The starting design is a nanobody of 116 residues, and the predictions find no reliable way to seat it on its target, an HPt domain-containing protein from Rhodospirillales.

Starting nanobody: EVQLVESGGGLVQAGGSLRLFCAASGFSVSSFTMAWLRQAPGKRREWVALINRGGQTSYADSVKDRFTISRDNAKNTVSLQMNSLKPEDTAIYFCARMQYLLFDLWGQGTQVTVSS

Target, possibly one domain of the full protein: MPQPPPSPSEPPPANATPCDREILDMEPMLRNFGGPGPTVTMLYALFLENADELSRVLNERLALGDLDGVRLAAHSAAGAARTAGAGRVADLFGSVEEAALRGDAAVMRRDAAALDRALADVKILIARI

In silico complex, binder last:
Amino acid sequence: MPQPPPSPSEPPPANATPCDREILDMEPMLRNFGGPGPTVTMLYALFLENADELSRVLNERLALGDLDGVRLAAHSAAGAARTAGAGRVADLFGSVEEAALRGDAAVMRRDAAALDRALADVKILIARI
Amino acid sequence: EVQLVESGGGLVQAGGSLRLFCAASGFSVSSFTMAWLRQAPGKRREWVALINRGGQTSYADSVKDRFTISRDNAKNTVSLQMNSLKPEDTAIYFCARMQYLLFDLWGQGTQVTVSS
Repeated sequence: MPQPPPSPSEPPPANATPCDREILDMEPMLRNFGGPGPTVTMLYALFLENADELSRVLNERLALGDLDGVRLAAHSAAGAARTAGAGRVADLFGSVEEAALRGDAAVMRRDAAALDRALADVKILIARI
Repeated sequence: EVQLVESGGGLVQAGGSLRLFCAASGFSVSSFTMAWLRQAPGKRREWVALINRGGQTSYADSVKDRFTISRDNAKNTVSLQMNSLKPEDTAIYFCARMQYLLFDLWGQGTQVTVSS
């Protein structure tokens, strides 16, 4: 028998798996372009290419000690990720931007290193549509 | 202040050609990814072609090898050369600027009608 949707009065289990929407919330993109199709596919491909390139640029600037370069790349990528609905990726880029502003090299390195996995999770969800 | 204005649309026979133009004001076309999209009657708006800041181009499968997007930085224009036109290319064609995966600036569109 199919299960009914949970009622609004029932909280989710405390140990529920991470929300796919935190990784990638597709609703605004799908609403803006009338559902899945070639345009949405092209836009997500552009996002992934741009985010990969900005992550590469960010790591190059970090290795050179160019904090303004790190900040600019992270700022651009955070904006693109937020618009794409990739909240976790956007948070990492935002954290790197803030760390670059205050010169916090440890946070910059930690969160820049986390970007590859976060982007891979987005790629997995994009592949399901 | 910022705007895009398309021109060059019209009625053309199948197999014919048209060239669309998009004039930008208030910003440089070389600073953004620029695109052409189209919307046929009763259909969703779909992308047709784009040109990124580095001049690399990309096309929808339905128009590949028939359409060419180009950019003239000195005239601050983007154009779309459309060859071997088919009736299914009939649509309103829009020039758009992309920022952060959004088409945040659009022209009014120009009608292309391809008769058989």

All structures here are predicted, and every verdict on binding comes from scoring their interfaces, with nothing measured. Each mutant is made from the incumbent, the best design so far, and compared with it. Mutations are always in the nanobody, and numbering runs sequentially along each chain rather than by an antibody scheme.

Q: What does p.Tyr100Asp do in CDR3?

A: The mutant is about level with the starting design, which remains the incumbent. An aromatic ring gives way to a short acid, but neither version has a dependable pose, so there are no contacts to interpret.

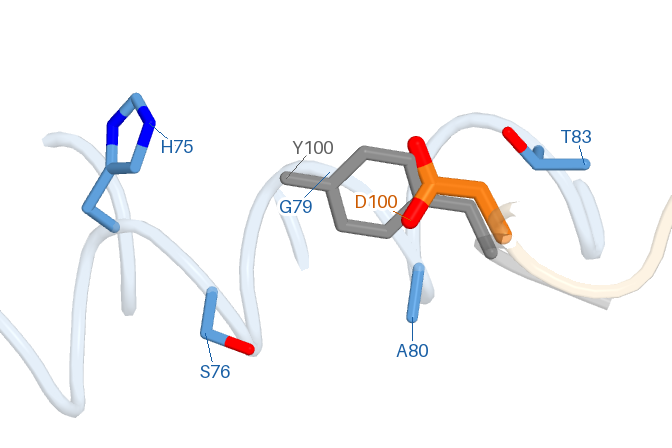
The p.Tyr100Asp site, with the old side chain in gray, the new one in orange, and target His75, Ser76, Gly79, Ala80 and Thr83 in blue. Only one of the repeated predictions is pictured each time, with dashes for its possible hydrogen bonds; the text goes by what most predictions agree on, which may be fewer bonds.

Q: How does a neutral amide fare there, in p.Tyr100Asn?

A: Again the result is essentially unchanged, and Tyr100 stays in the nanobody. With the placement still uncertain, this says little about what the position prefers.

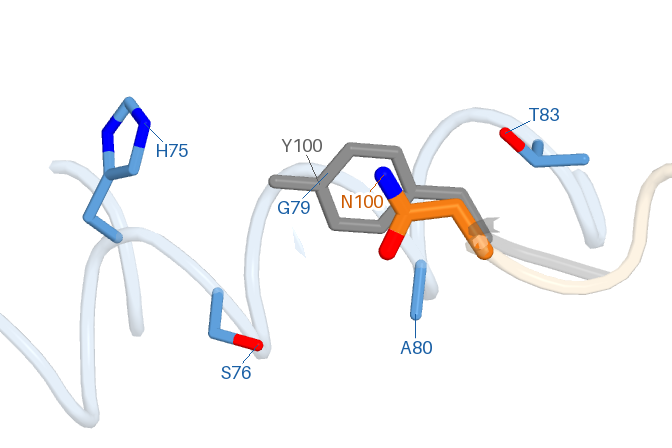
The p.Tyr100Asn site, with target His75, Ser76, Gly79, Ala80 and Thr83.

Q: What follows from p.Asn52Leu in CDR2?

A: The modelled interface improves, and this mutant becomes the incumbent. A credible pose emerges, with the new leucine resting against target Met42. Methionine offers a flexible, nonpolar surface, which plausibly suits leucine better than a polar amide.

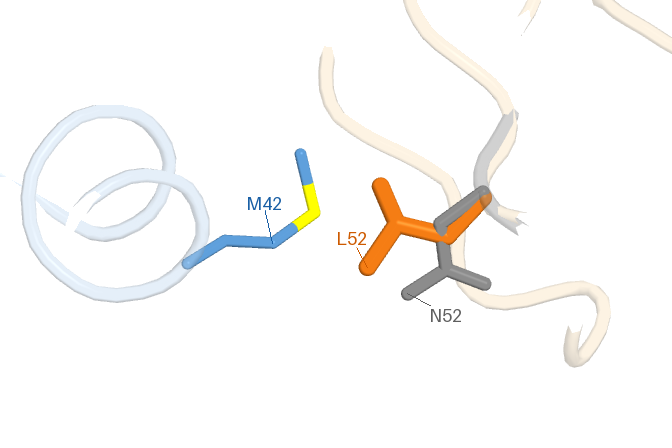
The p.Asn52Leu site and target Met42, with the earlier binder laid onto the mutant's pose.

Q: And another CDR2 leucine, p.Ser58Leu?

A: This mutant is predicted to bind more weakly and is set aside. The serine hydrogen-bonds to target Thr39 and lies against both Thr39 and Met42; leucine keeps only Met42. Binder Met98 also loses target Leu43. The likely difficulty is too much bulk close to the target helix.

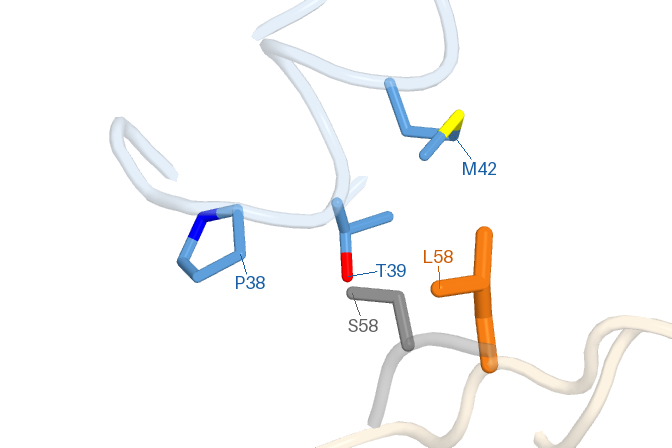
The p.Ser58Leu site, with target Pro38, Thr39 and Met42.

Q: What happens when p.Arg53Lys exchanges one positive CDR2 residue for another?

A: The mutant is superior by the score and takes over as incumbent. The arginine only grazes target Glu49, and the lysine has no consistent partner. Elsewhere, binder Leu102 meets target Gly79, while binder Arg44 comes near the like-charged target Arg31. These mixed changes do not clearly explain the gain.

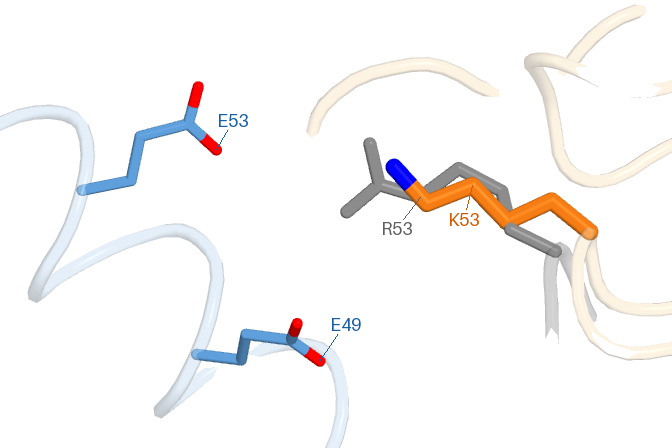
The p.Arg53Lys site, with target Glu49 and Glu53.

Q: How does an aromatic ring fare in CDR2, with p.Ser58Phe?

A: The modelled interface deteriorates sharply, so serine stays. Where the serine sits against target Thr39 and Met42, phenylalanine leaves the nanobody without a trustworthy pose. Together with the leucine result, this suggests that there is little room here.

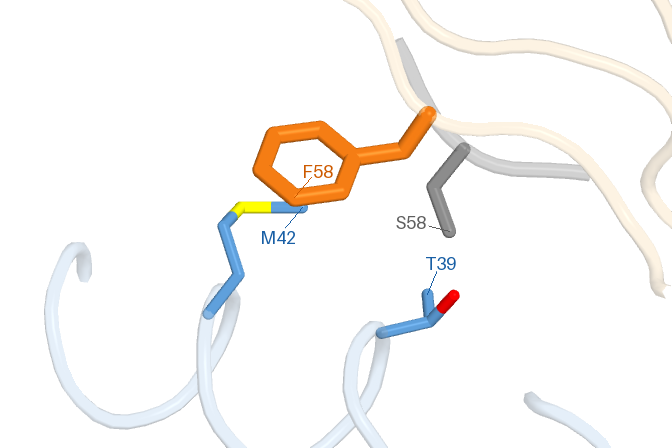
The p.Ser58Phe site, with target Thr39 and Met42.

Q: What is the effect of p.Leu102Gln in CDR3?

A: The mutant is predicted to bind far more tightly and is the new incumbent. Both side chains lie against target Gly79, and binder Leu101 loses its contact with target Ala84, so the contacts do not account for so large a gain. Possibly the site is partly exposed to water, where a neutral amide would be more comfortable than leucine.

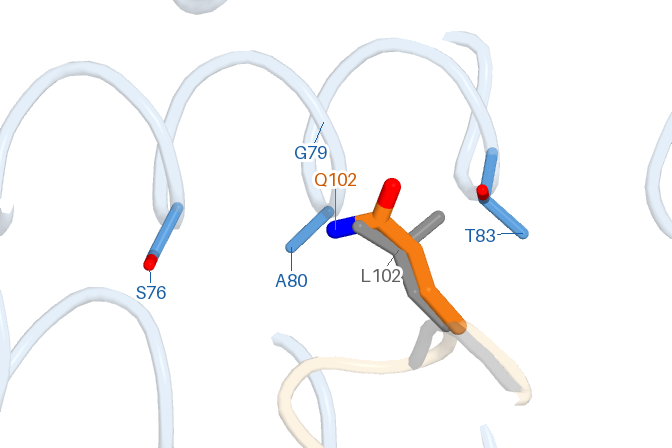
The p.Leu102Gln site, with target Ser76, Gly79, Ala80 and Thr83.

Q: What about an acid at that position, p.Gln102Asp?

A: This is computed to be strongly unfavorable, and glutamine is retained. Aspartate gives up target Gly79 and finds no lasting replacement. Next door, binder Leu101 trades target Leu46 for Leu43 and Ala84. The shorter side chain may fail to reach the helix, and its charge may add a cost.

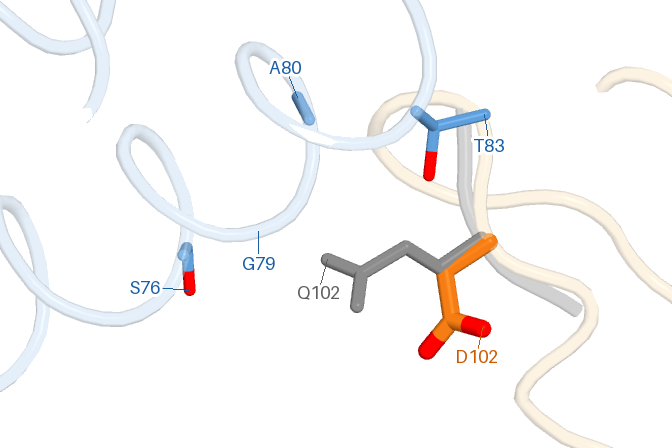
The p.Gln102Asp site, with target Ser76, Gly79, Ala80 and Thr83.

Q: How does CDR3 respond to p.Leu101Val?

A: The mutant is far inferior by the score and is dropped. Valine keeps the leucine's contacts with target Leu46, Phe47 and Thr83 and adds Ala80. Binder Gln102 gains target Ala80 and Thr83, hydrogen-bonding to the latter, while binder Leu50 loses target Met42. The added contacts make the result hard to explain, though a shorter, beta-branched residue may fill this hydrophobic site less well.

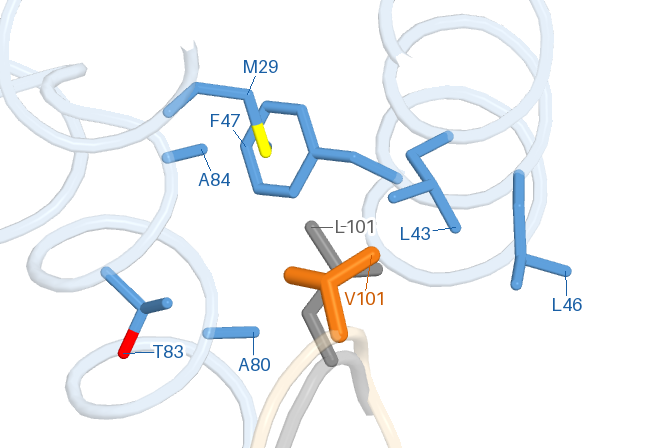
The p.Leu101Val site, with target residues including Leu46, Phe47, Ala80 and Thr83.

Q: What comes of p.Tyr100Thr in the same loop?

A: Predicted binding weakens, and the incumbent stands. The tyrosine lies across target Asn50, Leu54 and Ser76, whereas threonine sits by target Phe47, Ala80, Thr83 and Ala84 in a shifted pose. New contacts form, including binder Leu50 with target Phe33, but binder Leu50 and Gln56 leave target Met42, and binder Ser58 no longer rests on target Thr39. The ring may help set the nanobody's position.

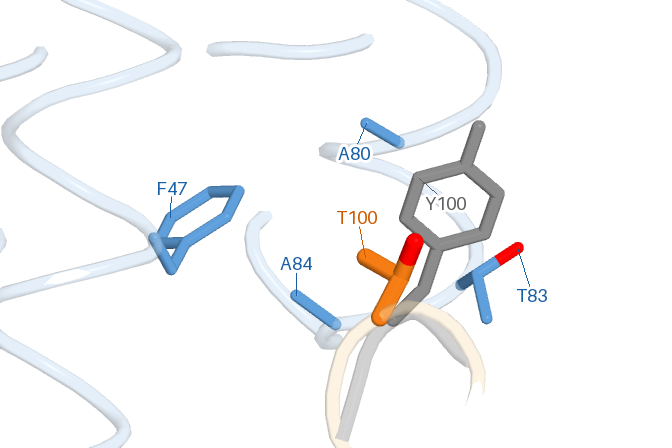
The p.Tyr100Thr site and target Phe47, Ala80, Thr83 and Ala84, with the earlier binder laid onto the mutant's pose.

Q: In CDR1, what does p.Thr33Phe do?

A: The modelled interface deteriorates greatly, and the mutation is not kept. Threonine just brushes target Leu46, while phenylalanine engages both Leu43 and Leu46. The pose moves: CDR3 gains contacts, but CDR2 loses some with target Met42 and Thr39. The ring seems to win its hydrophobic contact by displacing the neighboring loop.

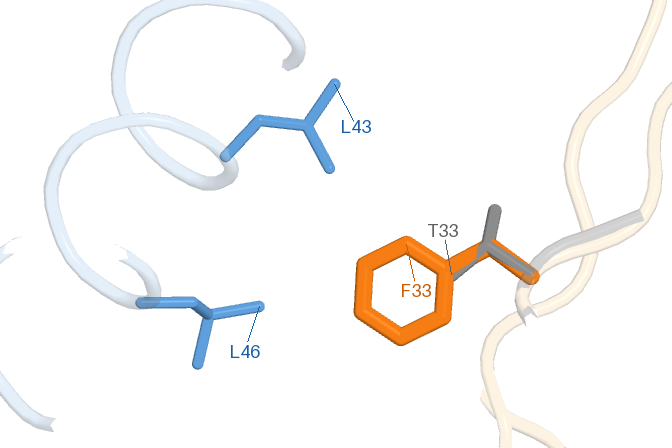
The p.Thr33Phe site and target Leu43 and Leu46, with the earlier binder laid onto the mutant's pose.

Q: What happens when p.Ser58Gly removes a CDR2 side chain?

A: The change is computed to be favorable and is carried forward. The hydrogen bond to target Thr39 disappears, and glycine only skims Thr39 and Met42. Binder Leu50 moves from target Met42 to Phe33, and binder Leu101 gains target Met29. Given the leucine and phenylalanine results, space here appears to matter more than the hydrogen bond, perhaps because it lets other residues settle.

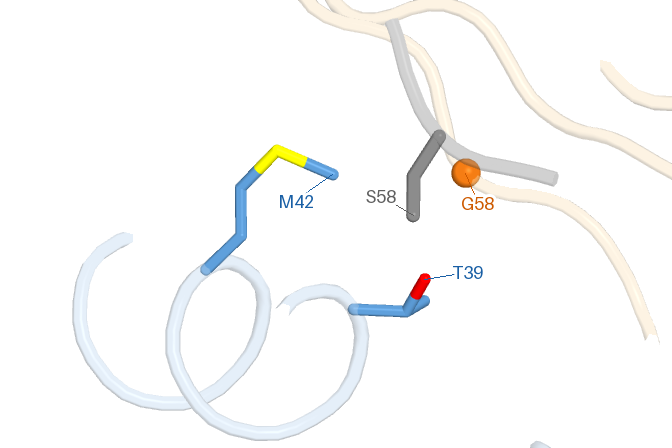
The p.Ser58Gly site, with target Thr39 and Met42.

Q: How does a charge fare in CDR3, with p.Leu101Glu?

A: The mutant is predicted to bind much more weakly, so leucine stays. The leucine touches target Met29, Leu46, Phe47 and Thr83, and its backbone hydrogen-bonds to Thr83. Glutamate loses that bond along with Met29 and Leu46, and instead hydrogen-bonds to target Asn50 and the Phe47 backbone. These bonds probably cannot repay the cost of placing a charge in such nonpolar surroundings.

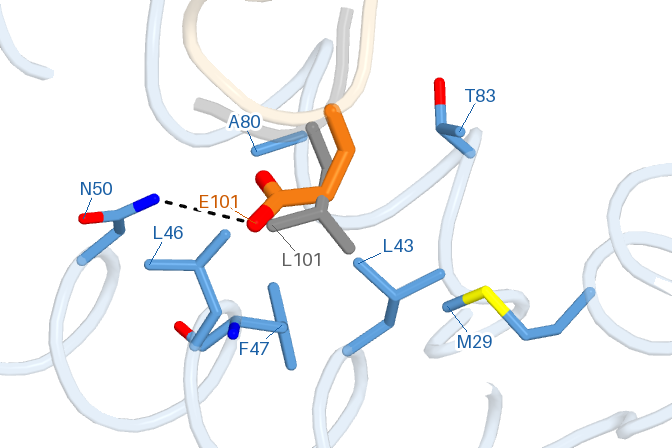
The p.Leu101Glu site, with target residues including Met29, Leu46, Phe47, Asn50 and Thr83.

Q: And a larger hydrophobic residue there, p.Leu101Trp?

A: By the score it is markedly inferior, and the incumbent holds. Tryptophan touches all the leucine's partners plus target Leu43 and Ala84, and hydrogen-bonds to the Leu43 backbone. However, the pose shifts. Binder Trp47 exchanges target Thr39 for Asn32 and Leu43, binder Leu50 loses target Phe33, and binder Tyr100 loses target Ser76. The site apparently takes this much bulk only by disturbing the rest of the interface.

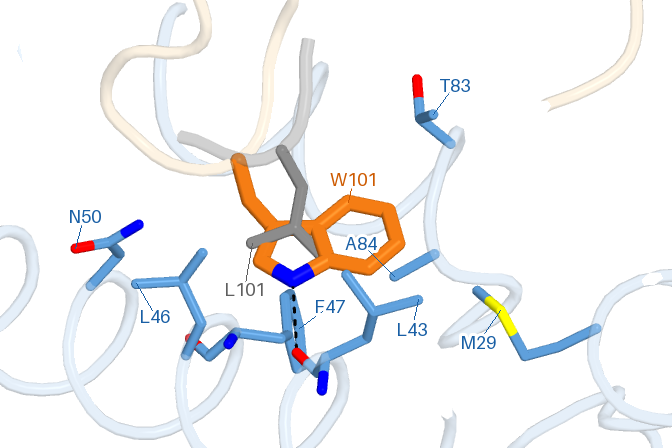
The p.Leu101Trp site, with target residues including Met29, Leu43, Leu46, Phe47, Thr83 and Ala84.

Q: What does the aromatic exchange p.Tyr100Trp bring?

A: It is computed to be unfavorable, and tyrosine remains. Tryptophan keeps target Asn50, Leu54 and Ser76 and reaches Glu53 as well, but binder Leu101 loses target Met29. The broader ring may nudge its neighbor out of position.

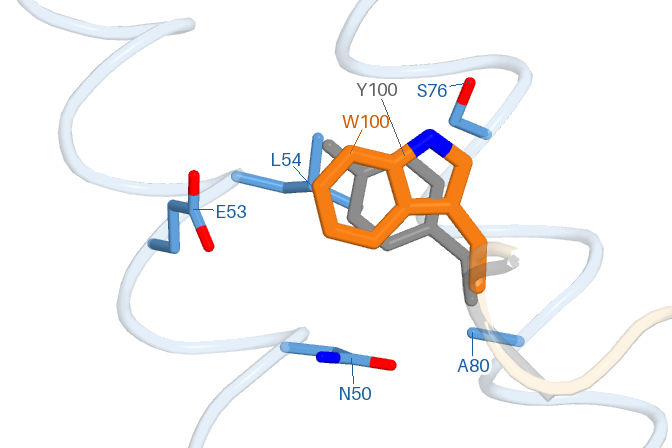
The p.Tyr100Trp site, with target Asn50, Glu53, Leu54, Ser76 and Ala80.

Q: What about an aliphatic residue, p.Tyr100Ile?

A: Predicted binding is far weaker, and the mutant is discarded. Isoleucine holds target Asn50 and Leu54 but swaps Ser76 for Ala80. Binder Leu101 gains target Leu43 and Ala84 while losing Leu46 and its backbone bond to Thr83, which bonds to binder Gln102 instead. A branched side chain seems unable to support the loop as the flat tyrosine ring does.

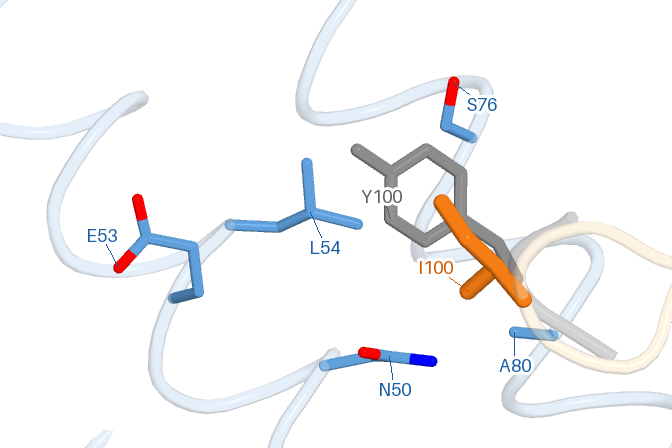
The p.Tyr100Ile site, with target Asn50, Glu53, Leu54, Ser76 and Ala80.

Q: What is the effect of p.Leu50Gln in CDR2?

A: The modelled interface deteriorates severely, and leucine is kept. It nestles against target Phe33 and Leu43, whereas the glutamine mutant cannot be placed with confidence. A polar amide is presumably a poor match for these oily side chains.

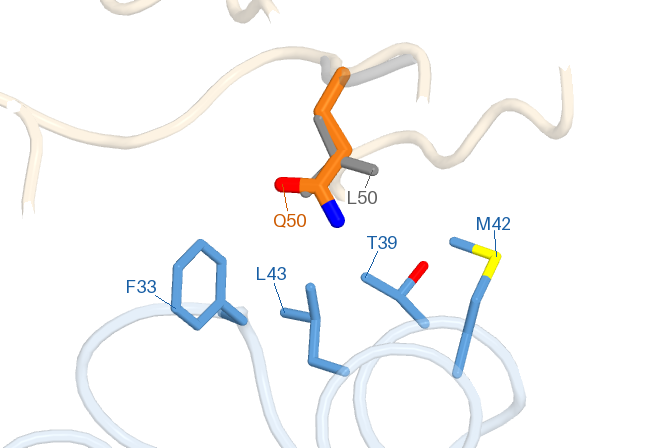
The p.Leu50Gln site and target Phe33, Thr39, Met42 and Leu43, with the mutant laid onto the earlier design's pose.

The best design overall is p.Asn52Leu/p.Arg53Lys/p.Ser58Gly/p.Leu102Gln. It is far superior to the starting nanobody by the score, and its interface is predicted with confidence.

Final nanobody: EVQLVESGGGLVQAGGSLRLFCAASGFSVSSFTMAWLRQAPGKRREWVALILKGGQTGYADSVKDRFTISRDNAKNTVSLQMNSLKPEDTAIYFCARMQYLQFDLWGQGTQVTVSS

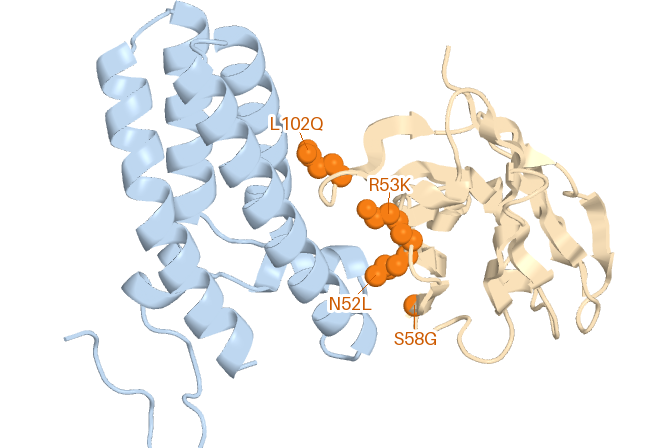
The whole final complex, with the target in pale blue, the binder in pale orange, and side chains that differ from the start as orange spheres.

The predictions favor a binder that covers this target's largely nonpolar helical face with side chains of well-matched size. In CDR3, they favor leucine at 101, against target Met29, Leu46, Phe47 and Thr83, with a backbone hydrogen bond to Thr83. On either side, they prefer tyrosine at 100, across target Asn50, Leu54 and Ser76, and neutral, polar glutamine at 102, over target Gly79.

In CDR2, they favor leucine at 50 for target Phe33 and Leu43, leucine at 52 for target Met42, and glycine at 58 to leave room. Lysine is preferred to arginine at 53, for unclear reasons. Binder Trp47 on target Phe33 and Thr39, binder Gln56 on target Met42, and binder Phe103 on target Phe33 complete the interface, though these positions are untested.

The changes to avoid in the binder, on these predictions, are added bulk at 33 or 58, a polar amide at 50, an acid at 101 or 102, and smaller or larger substitutes at 100 and 101. Extra contacts at one position are a poor guide when they come at the expense of the fit elsewhere.